# A minibinder against a PQQ-binding-like beta-propeller protein

The target was a PQQ-binding-like beta-propeller repeat protein from Halomicroarcula sp. S3CR25-11.

Target sequence: MDTQRGESTVRSEVDLAAFPPMVMDGYVYIAGDGGGVYKLGSGAAEKWAVESSANVTAPLAGMVTRGTVYAATADEQVRSLGIEDGEKRWTFETAGGVQSRPAVDDGTVCAGTETGTVHALIEK

Starting binder: QEKYAIFIIRLKGSKPKLGFLPNFNPSLKEQIKIVKKIIKVVKKMDPSALPPEIKKLIIDSLEKKLKELEAKQ

Backbone model:
Amino acid sequence: MDTQRGESTVRSEVDLAAFPPMVMDGYVYIAGDGGGVYKLGSGAAEKWAVESSANVTAPLAGMVTRGTVYAATADEQVRSLGIEDGEKRWTFETAGGVQSRPAVDDGTVCAGTETGTVHALIEK
Amino acid sequence: QEKYAIFIIRLKGSKPKLGFLPNFNPSLKEQIKIVKKIIKVVKKMDPSALPPEIKKLIIDSLEKKLKELEAKQ
């Protein structure tokens, strides 16, 4: 079962940003230093927030045409989240930390690990 | 079947090693399409993720792989 925070205010409790925000299609996406991923609208109004058991380790990547946000996390995963609700669509174990923003194009995601492997994930 | 195909490019050692994971078995035509997509995305990787010298080696290896695949059919 997916957990999300249902209460929203003009400004809600948000982790401190671990990386520069990602701006995509007029919305702001923030990876918090406590493992949250947030979507904010105008006036920093929270559109959604999702929690993770592992902190984000690289700047978020996004793909408007697929409606996705990609997060690399400290448990050595790349996670795909839907932009409408922050729901996790899939995860992939990278077996090595990802410390740089994943590169993305039309359903293809490339993530380089600190151990010298590049994983290319091709969504169907 | 998985929701995605996985292609690995291993950089440790003197040469890139690359290929599909063993439990993913695409047709030759699908392999060609996927390798073309991967080349496009690797070219977009940030220098912090992939230094330019290493990026060139990876792209050269991927293009060689593509040529080999195209020659099979």
């Amino acid at each position: 079962m997916d957990t999300q925070r249902g209460e929203s205010t003009v400004r809600s409790e948000v982790d401190l940003a671990a990386f520069p925000p990602m701006v995509m299609d007029g919305y702001v996406y923030i990876a918090g230093d406590g493992g949250g991923v947030y979507k904010l609208g105008s006036g920093a109004a929270e559109k959604w927030a999702v929690e993770s058991s592992a902190n984000v380790t690289a700047p978020l990547a996004g793909m408007v045409t697929r409606g996705t946000v990609y997060a690399a996390t400290a448990d050595e995963q790349v996670r795909s989240l839907g932009i409408e609700d922050g729901e996790k669509r899939w995860t992939f174990e990278t077996a090595g930390g990802v410390q740089s923003r994943p590169a993305v194009d039309d359903g293809t995601v490339c993530a380089g690990t600190e151990t010298g492997t590049v994983h290319a994930l091709i969504e169907k | 079947q998985e929701k995605y195909a996985i292609f690995i490019i291993r950089l440790k050692g003197s040469k890139p090693k690359l290929g599909f994971l063993p439990n993913f078995n695409p047709s030759l035509k699908e392999q060609i399409k996927i390798v073309k997509k991967i080349i496009k995305v690797v070219k977009k990787m940030d220098p912090s993720a992939l230094p330019p010298e290493i990026k060139k080696l990876i792209i050269d290896s991927l293009e060689k792989k593509l040529k080999e695949l195209e020659a099979k059919q």

All structures and effects on binding were predicted by evaluating computer-modelled interfaces, and none was measured.

## The binder's first strand, first helix and nearby loops

The first step combined I9→L and I38→E, and the model judged the binder less likely to bind. In the starting design, the reference for now, strand residue I9 hydrogen-bonded backbone to backbone with target V118 and rested against it, while helix residue I38 met target A120. The variant could not be placed reliably. A charge on this nonpolar patch may have been costly, but neither mutation was tested alone.

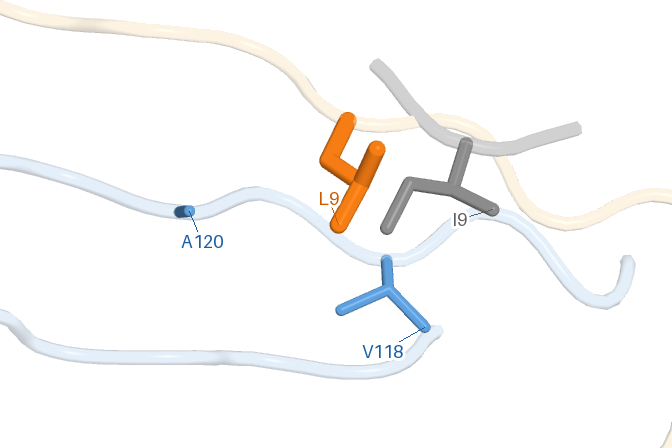
I9→L near target V118 and A120, with the old side chain in gray, the new one in orange and target residues in blue. Dashes in these pictures mark polar contacts in a single prediction; the description keeps to bonds found in a majority of the models.

With I8→T and S48→A, the predicted chance of binding stayed about the same. On the strand, I8 had leaned on target H119, and the smaller threonine only grazed T117, V118 and H119. Loop residue S48 lost its hydrogen bonds to target S100. These contacts seemed dispensable, and the reference was unchanged.

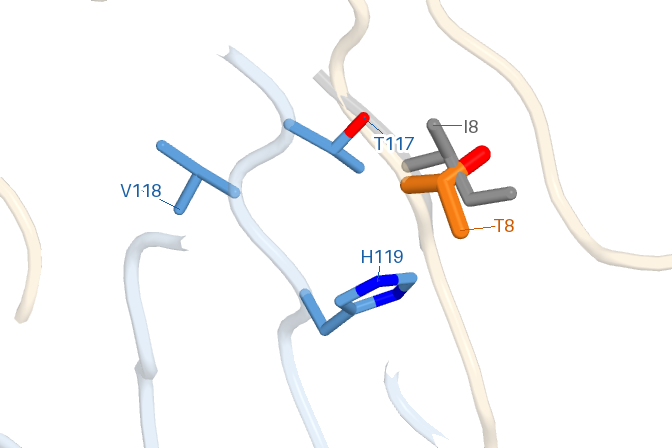
I8→T beside target T117, V118 and H119.

K44→I and A49→S also made little difference to the model. Helix residue K44 had formed a salt bridge with target D105 and a hydrogen bond to the V104 backbone, neither of which an isoleucine side chain can make. S49 retained the loop's backbone bond to target S100. Binder K40, another partner of D105, may have cushioned the loss. Neither mutation was kept.

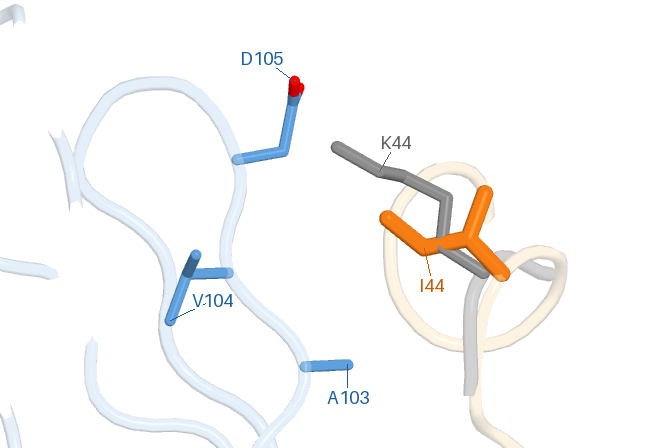
K44→I with target A103, V104 and D105.

The next step, L11→W with K37→F, left the binder about as likely to bind, by the model. Just past the strand, tryptophan preserved the backbone bond to target G116 and spread onto T117 and V118. On the helix, phenylalanine brushed target T108 as lightly as lysine had. The extra contact brought no evident benefit, and the reference stood.

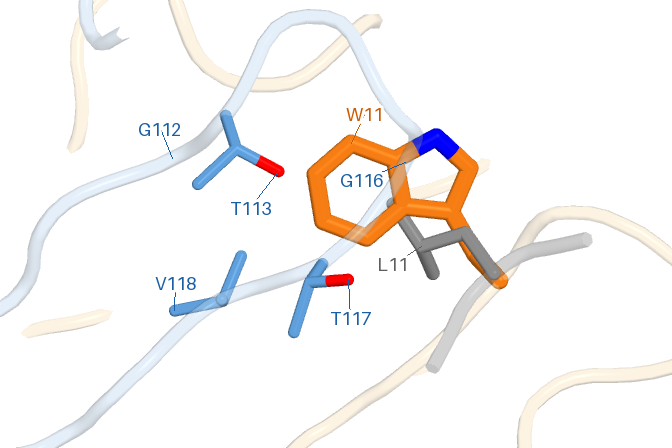
L11→W among target G112, T113, G116, T117 and V118.

## The helix over A103 and C110

V41→Y together with M45→I lowered the predicted likelihood of binding. Helix residue V41 had nestled among target A103, V104, D105, T108 and C110, and M45 had covered A103, C110 and V118. The model found no dependable arrangement for the variant, which was dropped. Tyrosine was plausibly too large for the valine's site, though replacing flexible methionine with a branched residue may also have mattered.

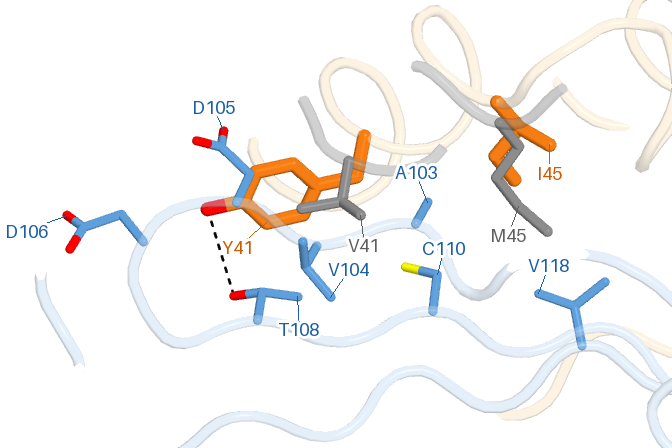
V41→Y and M45→I facing target A103, V104, D105, D106, T108, C110 and V118.

A binder carrying K3→Q and V41→E was likewise less likely to bind, by the model, and was set aside. In the N-terminal loop, K3 had bonded to target K124 through its backbone, which glutamine could in principle also do. The variant's position was uncertain, but glutamate seemed the likelier problem, since it would bring a negative charge into a snug site beside target D105.

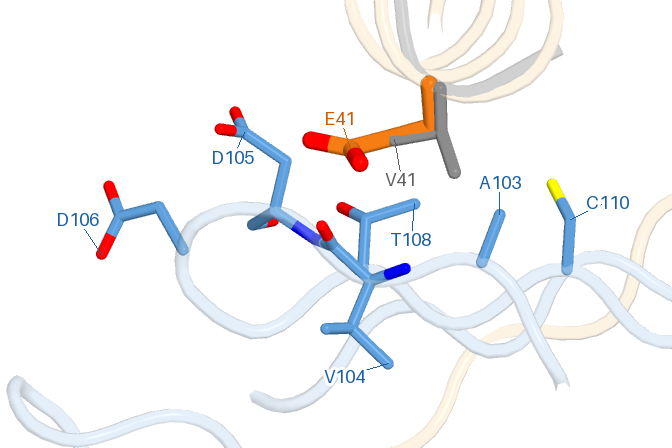
V41→E, laid onto the earlier design's pose, with target A103, V104, D105, D106, T108 and C110.

## Along the strand from G116 to K124

On its own, R10→V had no appreciable effect on the prediction. At the end of the strand, arginine had only skimmed target G116 and T117, and valine skimmed just G116. Binder I6 also slipped away from target L121. Position 10 appeared peripheral, and the reference remained the starting design.

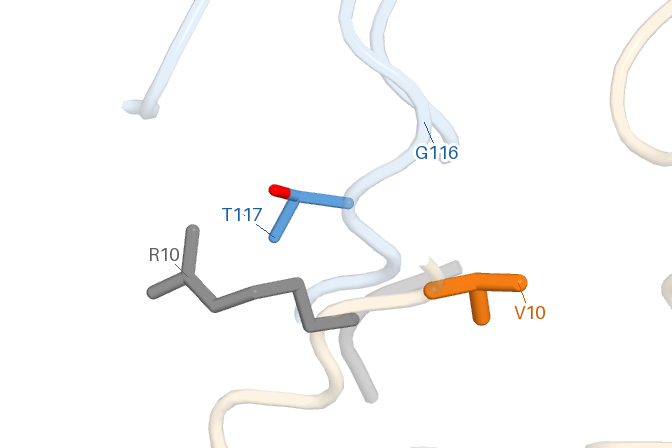
R10→V next to target G116 and T117.

K3→Q was then paired with L11→T, and the modelled chance of binding held level. Q3 lay against target W90 instead of bonding to K124, and T11 lost its hold on target G116. The backbone bond to target I122 shifted from binder A5 to Y4, suggesting some play in the strand. The pair was not adopted, but its tolerance pointed to V41→E as the cause of the earlier decline.

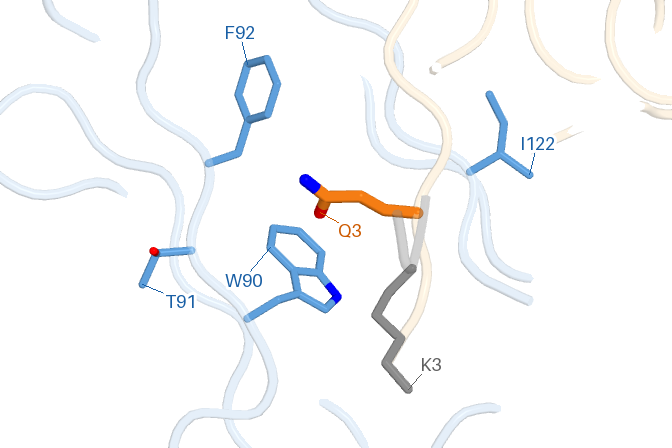
K3→Q with target W90, T91, F92 and I122.

I6→V with A49→Q made the binder more likely to bind, by the model, and this became the reference. On the strand, valine still reached target F92 and L121 with less bulk. In the loop, Q49 kept the backbone bond to target S100 and added a hydrogen bond to the R101 backbone. Either an easier fit or the new polar link could have accounted for the gain.

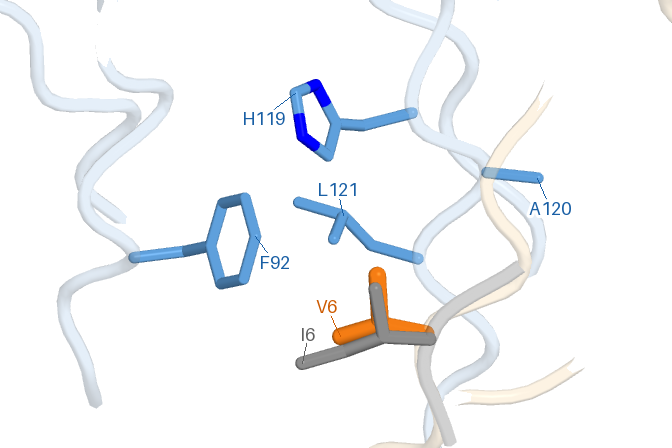
I6→V beside target F92, H119, A120 and L121.

E2→P and A5→Y came next, and the predicted likelihood of binding rose again. E2 had no lasting contact, whereas proline lightly touched target K124. Y5 retained the strand's backbone bond to target I122 and laid its ring against I122 and K124. The ring probably covered nonpolar surface, including the lysine's hydrocarbon stem, while proline may have stiffened the terminus. Both entered the reference.

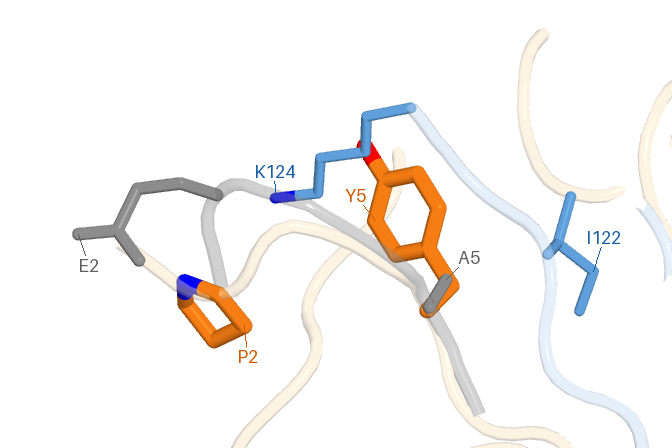
A5→Y and E2→P near target I122 and K124.

## Side chains of the helix and strand

For L11→M with V41→T, the model saw essentially no change in the chance of binding. Methionine lost the backbone bond to target G116 and hardly touched it. T41 sat among target A103, V104, T108 and C110, much as valine had. Threonine nearly shares valine's size and shape, which may explain why it was tolerated. Neither mutation was carried forward.

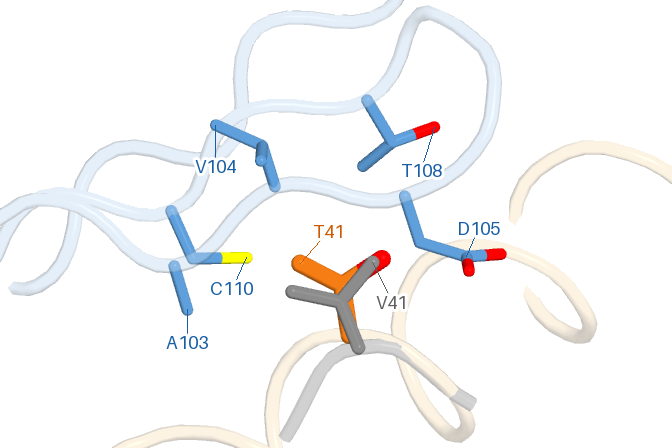
V41→T among target A103, V104, D105, T108 and C110.

Combining P2→E with F7→L left the binder far less likely to bind, by the model. P2 had made only glancing contact with target K124, while F7 lay mid-strand, bonded to the backbone of target A120. No trustworthy complex emerged, and the pair was discarded. Because the starting design had tolerated E2, suspicion fell mainly on the loss of phenylalanine.

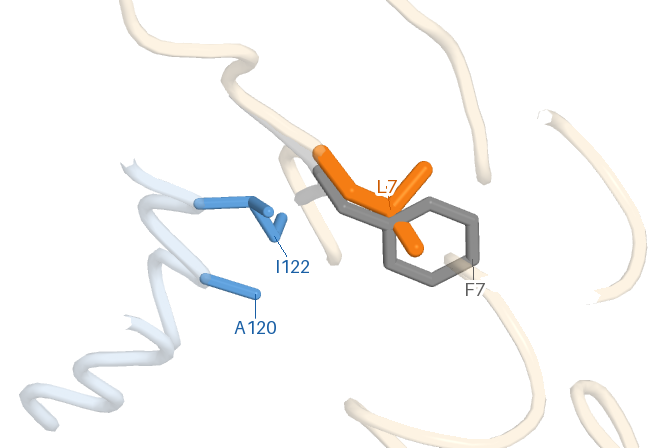
F7→L near target A120 and I122.

The single mutation V6→A raised the modelled likelihood of binding and gave a new reference. Alanine stayed against target F92 but no longer reached L121, and binder L21 now met F92 as well. Shortening one side chain apparently let another part of the binder close in on the aromatic ring.

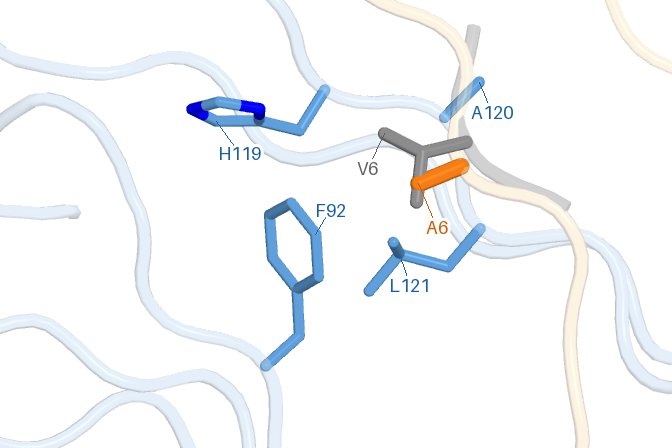
V6→A with target F92, H119, A120 and L121.

Y5→Q and K37→I were tried together, and the predicted chance of binding fell sharply. Q5 kept the backbone bond to target I122 and the contact with K124, but its side chain no longer covered I122. I37 settled against target T108 and removed a positive charge near target R66, which looked helpful. However, binder P2, Y4 and I8 all lost contacts. Removing the ring may have loosened the strand, although the mutations were not separated. The reference stayed.

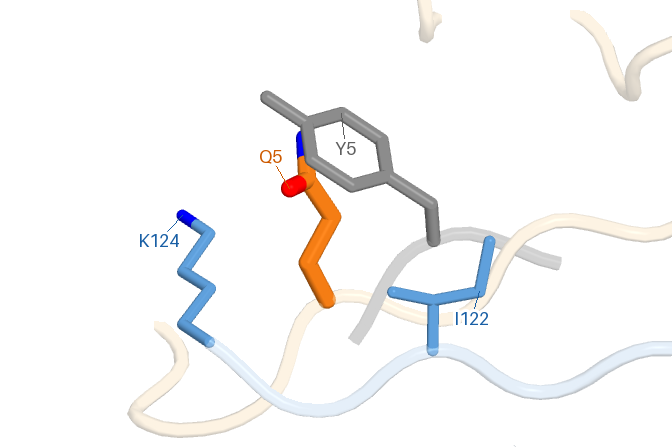
Y5→Q beside target I122 and K124.

## Around W90, F92 and A120

With K3→P and R10→V, the binder became more likely to bind, by the model, and both joined the reference. P3 preserved the backbone bond to target K124 and added contact with W90, whose flat face suits a proline ring. V10 remained at the fringe, by target G116 and T117. Since R10→V alone had been neutral in the starting design, proline was the more probable contributor.

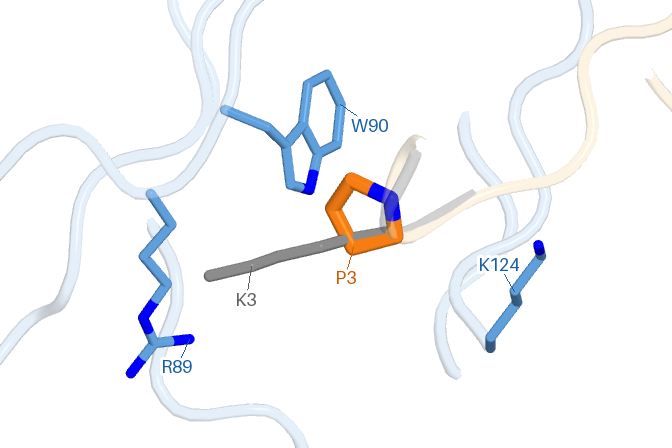
K3→P with target R89, W90 and K124.

A6→I plus I34→L produced a large drop in the predicted likelihood of binding, and neither was kept. Isoleucine at position 6 regained target L121, but binder L21 lost target F92. On the helix, L34 met target I122 just as I34 had. The result fitted a preference for a small residue at position 6, though L34 may have shared the responsibility.

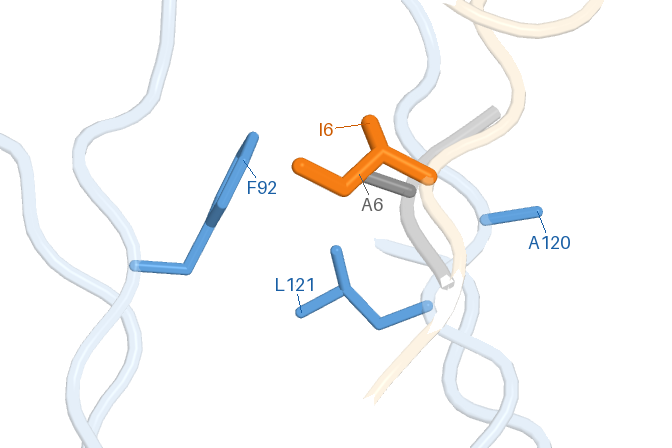
A6→I beside target F92, A120 and L121.

Tested alone, F7→L made binding much less likely in the model and was rejected. The backbone bond to target A120 survived, yet binder I8 lost target T117 and L11 lost its bond to G116, while binder I58 came against target V118. The contacts at position 7 did not explain the decline. Phenylalanine may have supported the binder's own core, holding the strand in place.

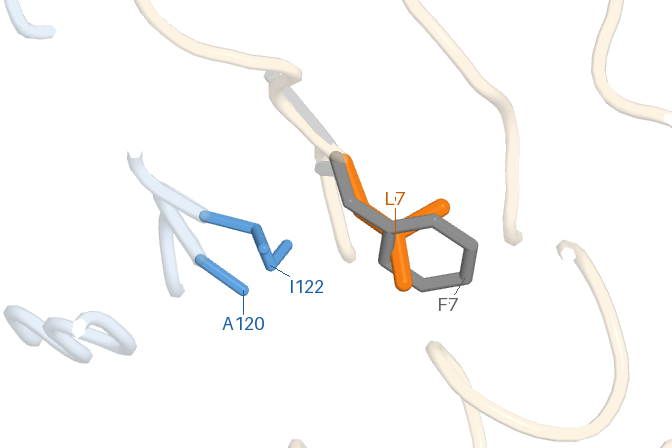
F7→L with target A120 and I122.

## The helix near D105 and R66

After V41→I and K44→A, the model rated the binder far less likely to bind, so the reference was retained. I41 touched the same target residues as valine: A103, D105, T108 and C110. A44 lost the salt bridge to D105, and binder K40 no longer rested against that aspartate. Because losing K44 had been tolerated earlier, crowding by I41 may have contributed, but the step could not separate the two effects.

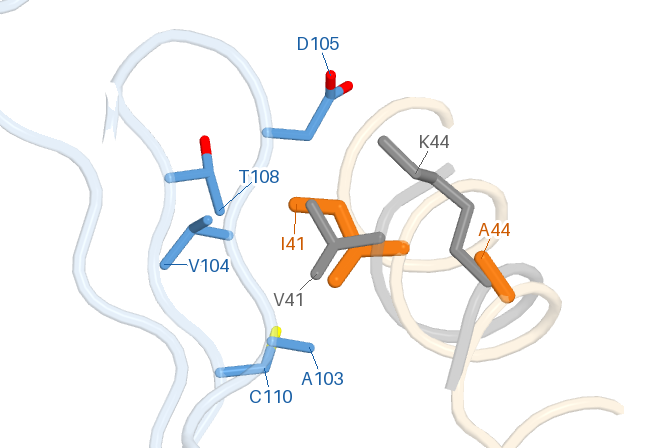
V41→I and K44→A facing target A103, V104, D105, T108 and C110.

Q1→L with K37→E reduced the predicted chance of binding, and neither was adopted. At the N terminus, leucine lost a faint contact with target K124. E37 removed the like-charge pairing with target R66 but only grazed T108, and binder K40 again lost its close fit against D105. Glutamate may have been unwelcome near target D105 and D106, or may have distracted K40.

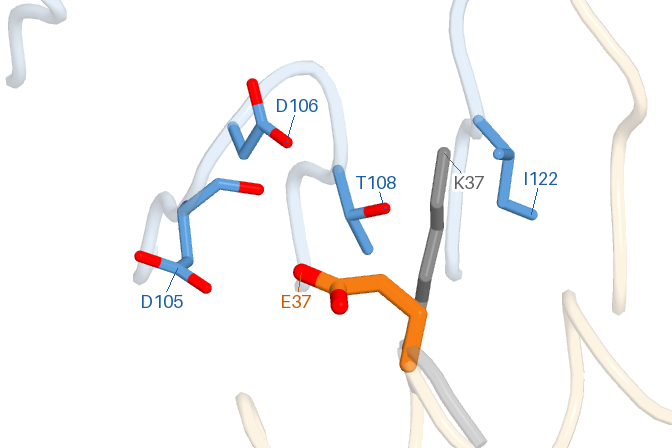
K37→E near target D105, D106, T108 and I122.

## What the target wants from a binder

The best design carried E2→P, K3→P, A5→Y, I6→A, R10→V and A49→Q. By the model it was far more likely to bind than the starting design, and its interface was predicted with confidence.

Final binder: QPPYYAFIIVLKGSKPKLGFLPNFNPSLKEQIKIVKKIIKVVKKMDPSQLPPEIKKLIIDSLEKKLKELEAKQ

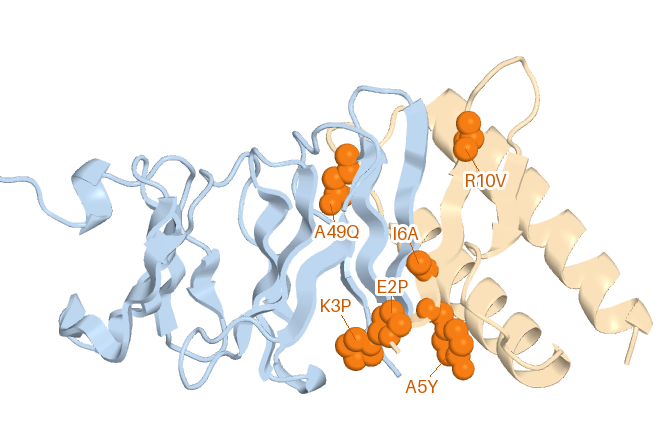
The whole final complex, with the target in pale blue, the binder in pale orange and side chains that differ from the start as orange spheres.

The predictions favor a binder strand paired with the target's strand, with backbone bonds from binder positions 5, 7 and 9 to target I122, A120 and V118. They most clearly favor phenylalanine over leucine at 7, and alanine at 6, which seems to leave room for binder L21 at target F92. Binder Y4 covers target W90 and F92. Prolines at 2 and 3, tyrosine at 5 and glutamine at 49 also belong to the preferred design, though each arrived with another mutation. Positions 8, 10, 11 and 48 appear more forgiving.

On the helix, the predictions favor nonpolar residues at 34 and 38 over target I122 and A120, a valine-sized residue at 41, and lysine near target D105, supplied here by K40 and K44. They suggest avoiding extra bulk at 6 and 41 and glutamate at 37, 38 or 41, although the helix evidence comes from paired mutations.